Side chains at the interface of a minibinder and a DUF222 protein

The surface covered by this 92-residue helical minibinder was built from several helices, short strands and loops of a DUF222 domain-containing protein from Gordonia. It mixed greasy side chains with charged ones. Nothing was measured in a laboratory: the structures were computed, and each outcome was a prediction drawn from them.

Target: MPEAHDLTDAWLVDATRQLADPPGDVDRLISSISAGLNRIRRPARALATDGLRIKITDAILKQMIAIRTRRQLGRLVVFAAIDGAGDTITGIRVGLVARYADDLIALSDRVRDIVEDILLETIGPDSSAEARRNIAVRWQDVYTREWLSGL

Starting binder: MDFDELIKFIRAELMEDIAEFLEDMREFVRQAKNYLKEEDDEEIKKRVKKVLKEFLEILEDPVFEALIYDNEEAEKIKKELKEAIKELMKEL

Co-folded model of the target and the binder:
């Protein structure tokens, strides 16, 4: 059988660029980006850091998690949720798309390591301590779209 | 939901976060320009450099580029940020 699961991100890039129907879905996505960008005075939510006086936000963390995980593991992040209250982070929930025959236990450990590294590099060891103990990983079957349990 | 609908769902989730991400990245770069002029702590500078390097890799990522494709405002901000980050890293 072909090794389709070893392909780079090219299929995702092509699918995303060519995904246009229905037109209302594409227009909504484009309008959402434009509307978000036009809110230039949106209050920034600063997260507690270990002495870094530059804002690190949950949107920054979400994108760093999604892209680093894809680059290092070749797996698509469907969502990343940064749990907490105010400037405090208490946990991270990450959902990914599984490929056929994946070792989900080993991959989940790799995802937790990536998230932990990001938290240490951005938030710092003291402010991220609770979140680093609460990294939950879930997997979705690409064909059935069922969330895989037992992880 | 079939595969095409899954891709549309993922793209919608990523698009709702991308505007906030781009705005937050712009603010991060603005603050870094001012903060690093007076910061003497080398560990803090290293943390900022790592984040800036990651931002540049994200802005050049093919999947990220596909997600903002055809959005004129997002493409303008991406171009602005890439140039600003490269200039700032020359000074660090």
């Amino acid at each position: 059988m072909p090794e389709a699961h070893d392909l780079t991100d090219a299929w995702l890039v092509d699918a995303t660029r060519q995904l246009a129907d229905p037109p209302g879905d594409v227009d909504r996505l484009i309008s959402s980006i434009s509307a978000g960008l036009n809110r230039i005075r949106r209050p920034a939510r600063a997260l507690a850091t270990d002495g870094l006086r530059i804002k690190i936000t949950d949107a920054i963390l979400k994108q760093m998690i999604a892209i680093r995980t894809r680059r290092q593991l070749g797996r698509l992040v469907v969502f990343a949720a940064i749990d907490g209250a105010g400037d405090t982070i208490t946990g991270i929930r990450v959902g990914l798309v599984a490929r056929y025959a994946d070792d989900l236990i080993a991959l989940s450990d790799r995802v937790r390591d990536i998230v932990e590294d990001i938290l240490l590099e951005t938030i710092g060891p003291d402010s991220s301590a609770e979140a680093r103990r609460n990294i939950a990983v879930r997997w979705q079957d690409v064909y059935t779209r069922e969330w895989l349990s037992g992880l | 939901m079939d595969f095409d609908e899954l891709i549309k769902f993922i793209r919608a989730e990523l698009m709702e976060d991308i505007a906030e991400f781009l705005e937050d990245m712009r603010e991060f770069v603005r603050q870094a320009k001012n903060y690093l002029k007076e910061e003497d702590d080398e560990e803090i500078k290293k943390r900022v450099k790592k984040v800036l390097k990651e931002f540049l890799e994200i802005l050049e990522d093919p999947v990220f580029e596909a997600l903002i494709y055809d959005n004129e405002e997002a493409e303008k901000i991406k171009k602005e940020l890439k140039e600003a980050i490269k200039e700032l890293m020359k000074e660090l």

Each design was built on and compared with the reference, the best binder so far. All replacements were in the binder.

The first design combined K8E and R47Q. K8 had touched target L19 and formed a salt bridge with target D25, while R47 had hydrogen-bonded to the target backbone at D50 and T122. When we introduced the pair, we saw much looser predicted binding. Q47 bonded to the backbone of target E121 and T122, but E8 found no lasting partner, and the binder shifted. Placing an acid near target D25 may have caused repulsion.

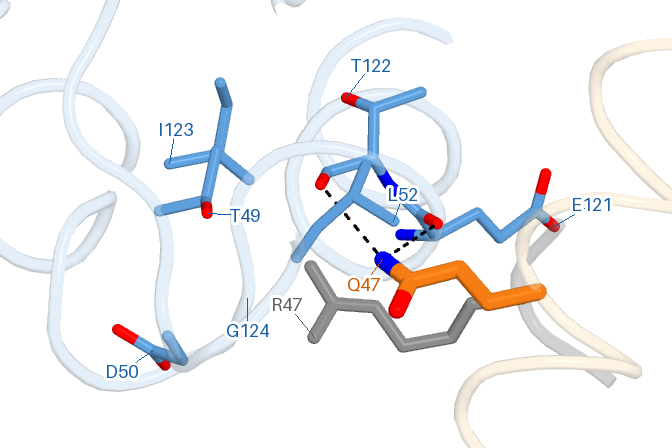
R47Q near target D50, E121 and T122, with the old side chain gray, the new one orange and target residues blue. Each close-up shows one of several predicted models, with close polar atoms joined by dashes; the text goes by what most predictions agree on, which may be fewer bonds.

Next, R47Q was paired with F28Y, whose phenylalanine had rested against target I54 and I56. The predicted effect on binding was favorable, and this became the reference. Y28 kept both isoleucines, Q47 held target T122, and a shift brought binder M25 onto target I60. Better seating may explain the gain, though neither replacement could be credited alone.

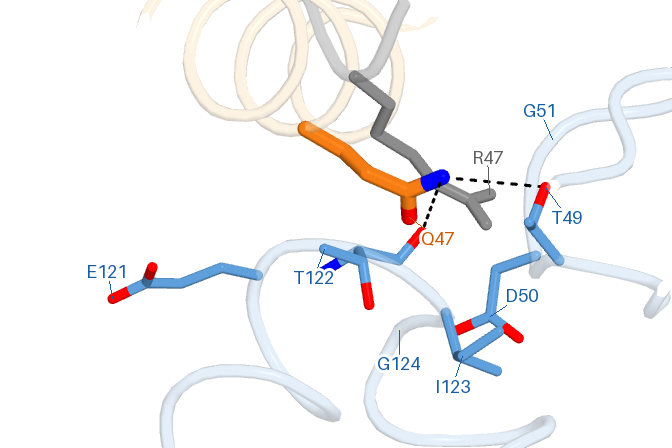
R47Q beside target T49, D50 and T122.

M25F and D61S followed. M25 had touched target I60, and D61 had met target I67 and formed salt bridges with target R70 and R71. With these replacements, predicted binding went down sharply. F25 still reached the isoleucine, but S61 made no stable contact. The arginines had probably lost a useful countercharge, although the bulkier F25 may also have mattered.

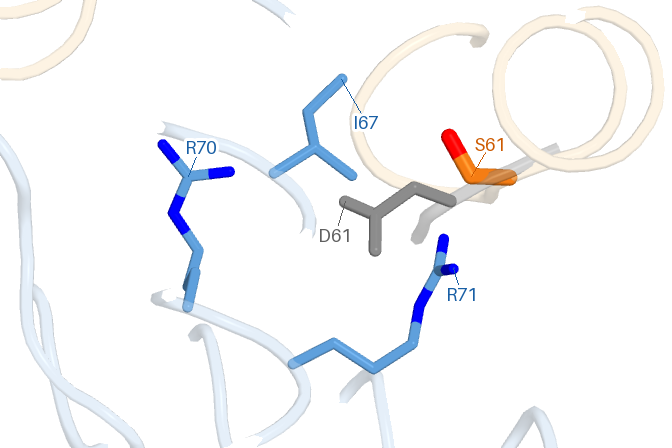
D61S with target I67, R70 and R71.

In the design with M1S and F21L, M1 had lacked a regular partner, whereas F21 had covered target A59, I60 and Q63. The pair could be thought of as neutral for predicted binding, and the reference stayed. S1 remained free, and L21 kept target I60 and Q63, suggesting that a smaller hydrophobic group sufficed there.

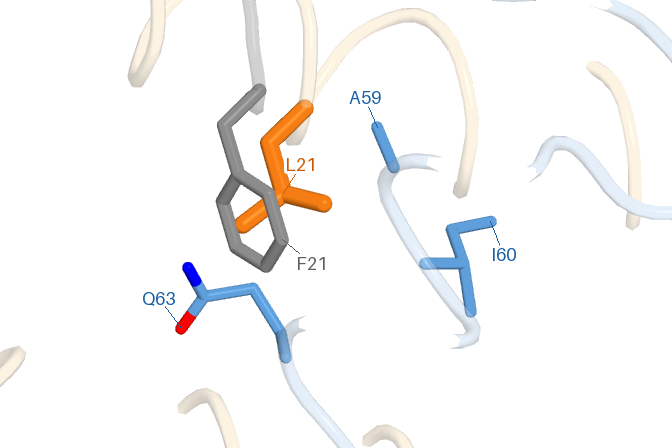
F21L with target A59, I60 and Q63.

Then came L14Q and Y28N. L14 had only grazed the target around V77 and F79, while Y28 had lain across target I54 and I56. Relative to the reference, the pair was predicted to strongly disfavor complex formation. The binder adopted a different pose, with Q14 bonding to the backbone of target V77 and V78, and N28 to that of target K55. N28 lost target I56, so the hydrogen bonds may have been poor payment for hydrophobic cover.

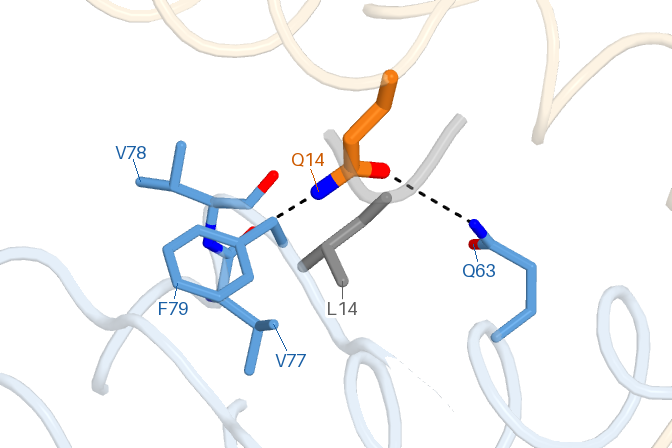
L14Q near target V77, V78 and F79, with the old binder laid onto the new pose.

Y28F removed the hydroxyl from the ring against target I54 and I56, and I44E altered a residue lying on target D50 and G51. With both present, the binder's modelled hold loosened greatly. F28 kept its isoleucines and added target I60, while E44 moved to target L52 and R53. Since the ring's packing survived, an acid near target D50 was the likelier culprit.

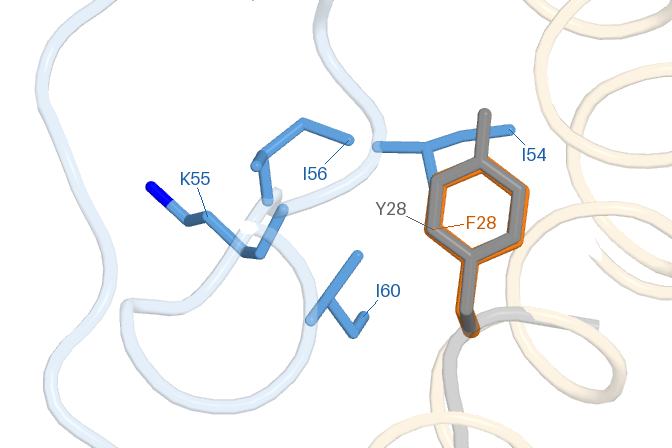
Y28F with target I54, I56 and I60, with the old binder laid onto the new pose.

L6N changed a residue with no consistent target contact, and E57Q one that had formed a salt bridge with target R71. On introducing them, we saw roughly steady predicted binding, and the reference was retained. N6 reached target V142, and Q57 kept a backbone hydrogen bond with target R71. That salt bridge seemed dispensable, unless new contacts compensated.

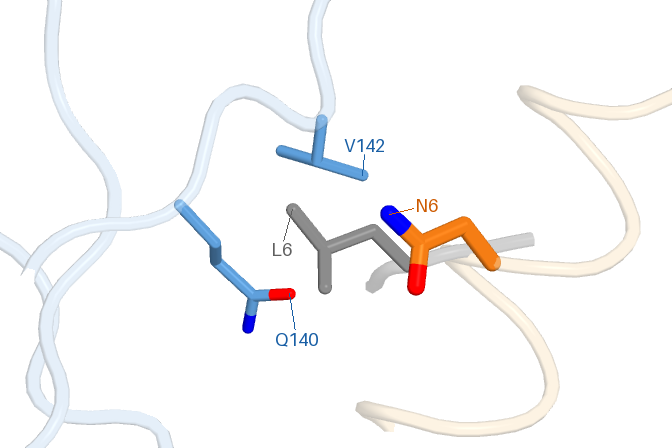
L6N near target Q140 and V142, with the old binder laid onto the new pose.

A32K and F55V were tried together. A32 had brushed target I54, and F55 had pressed against target I60 and M64. The computed effect on binding was strongly unfavorable. K32 found no partner, and V55 scarcely reached target I60. Valine was probably too short to fill the ring's space.

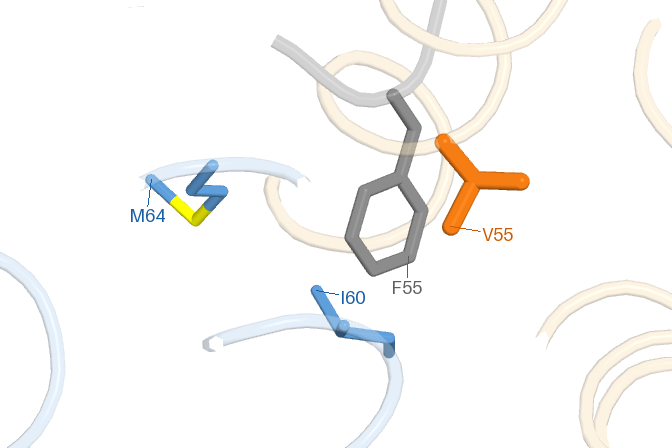
F55V with target I60 and M64.

F55I changed the same ring, alongside D17N, whose aspartate had only skimmed target R41. Predicted binding fell steeply. N17 had no lasting contact, and I55 made only glancing contact with target I60 and M64. Both branched substitutes had lost this packing, suggesting that greasiness without reach was insufficient.

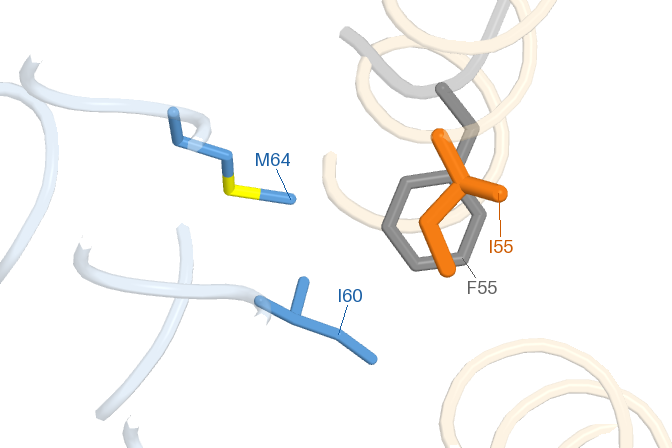
F55I with target I60 and M64.

The next design carried E20D, at a position without a steady partner, and V51T, at one touching target T122. It amounted to a predicted upgrade to binding and became the reference. D20 stayed free and T51 kept the same neighbor, so their own contacts did not explain the gain. Elsewhere, binder F9 reached target S34, and binder F55 reached target I56.

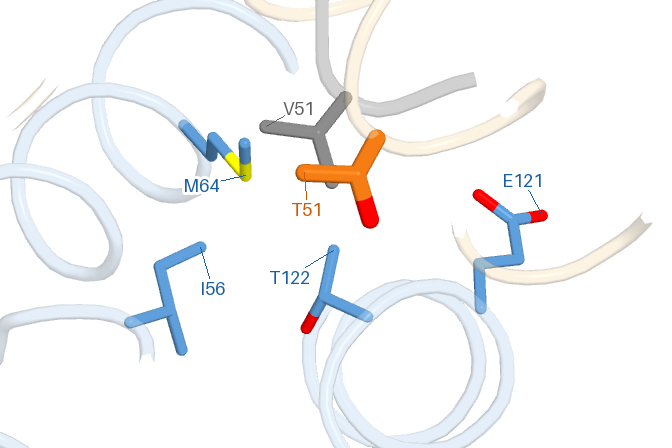
V51T among target I56, M64, E121 and T122.

E16A and E54L each removed an acid. E16 had lain loosely near target R41, R42 and K62, while E54 had touched target M64 and formed a salt bridge with target R68. Against the new reference, complex formation appeared heavily disfavored in the prediction. A16 lost contact, and L54 kept only the methionine. Losing negative charge beside these basic residues was a plausible cause.

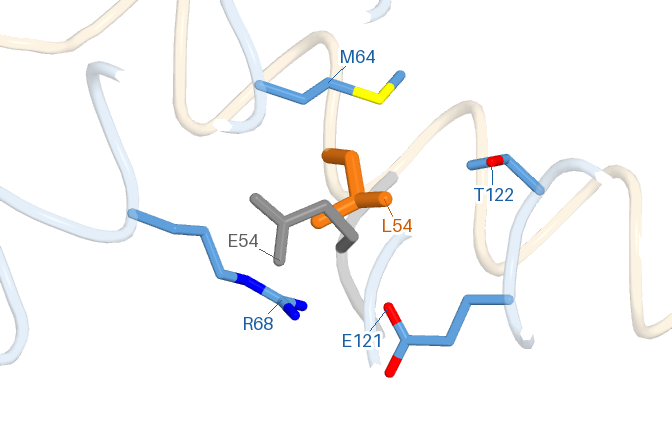
E54L with target M64 and R68.

L14K was combined with Q47N. In this reference, L14 leaned on target F79, and Q47 hydrogen-bonded to target T49 and the backbone of target T122. With the pair in place, the predicted hold loosened. K14 moved to target S34, N47 bonded to the backbone of target L120 instead, and binder I10 left target L76 and V78. Asparagine may have been too short for glutamine's bonds, and lysine ill suited to the hydrophobic strand.

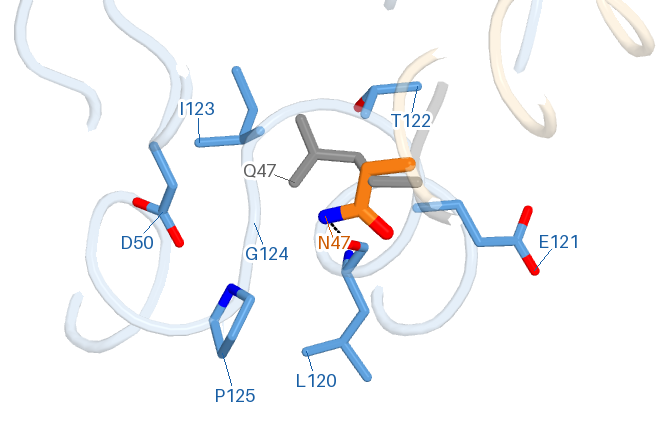
Q47N near target L120, E121 and T122.

E13A and L14V trimmed residues that had contacted target L37 and F79, respectively. Introducing them gave looser predicted binding. A13 only grazed target N38, V14 moved to target L37, and binder I10 again left target L76 and V78. Leucine at position 14 may have helped seat this helix, although it was never replaced alone.

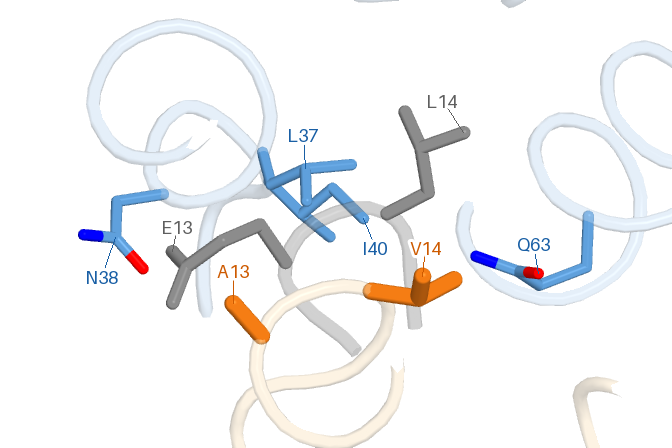
L14V and E13A near target L37, N38 and I40, with the old binder laid onto the new pose.

R11H came with Y28I. R11 had hydrogen-bonded to target Q63 and lain along target I67, despite the nearby positive charge of target R70, and Y28 had covered target I54 and I56. The expected effect on binding was very unfavorable. H11 lost steady contact, and I28 merely brushed its neighbors. Both probably lacked their predecessors' reach.

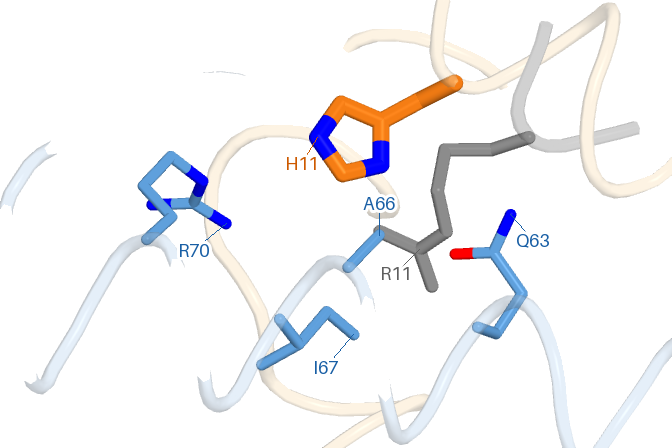
R11H with target Q63, I67 and R70.

E16D shortened the acid near target R41, R42 and K62, while D24E lengthened one that had touched target I60 and hydrogen-bonded to target T57. Predicted binding dropped a long way. D16 had no stable partner, and E24 spread onto target A44 and A59 but lost the hydrogen bond. With both charges preserved, side-chain length seemed to matter.

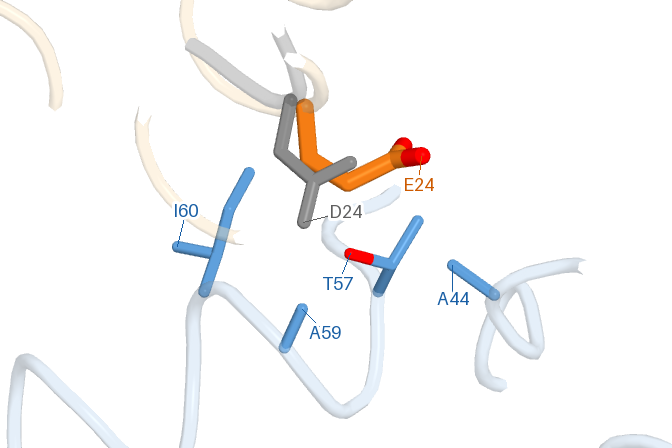
D24E with target A44, T57, A59 and I60, with the old binder laid onto the new pose.

The best design overall carried F28Y, R47Q, E20D and V51T. It ranked far above the starting binder, with a confidently predicted interface.

Final binder: MDFDELIKFIRAELMEDIADFLEDMREYVRQAKNYLKEEDDEEIKKQVKKTLKEFLEILEDPVFEALIYDNEEAEKIKKELKEAIKELMKEL

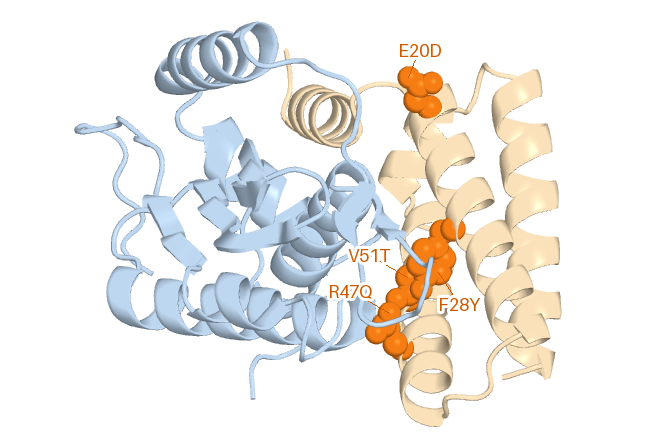
The whole final complex, with the target pale blue, the binder pale orange and side chains that differ from the start as orange spheres.

The predictions favored aromatic rings at binder positions 28 and 55, covering target I54, I56, I60 and M64, while position 21 tolerated leucine. They favored binder I10 and L14 against target L76, V78 and F79. Polar contacts appeared to need the right length: binder R11 for target Q63, binder D24 for target T57, and binder Q47, with T51 nearby, for target T122. Acids at binder positions 54 and 61 suited target R68 and R70. Because replacements came in pairs, these preferences remained inferences, but the predictions argued against shrinking the two rings, removing those acids, or adding new ones at binder positions 8 and 44.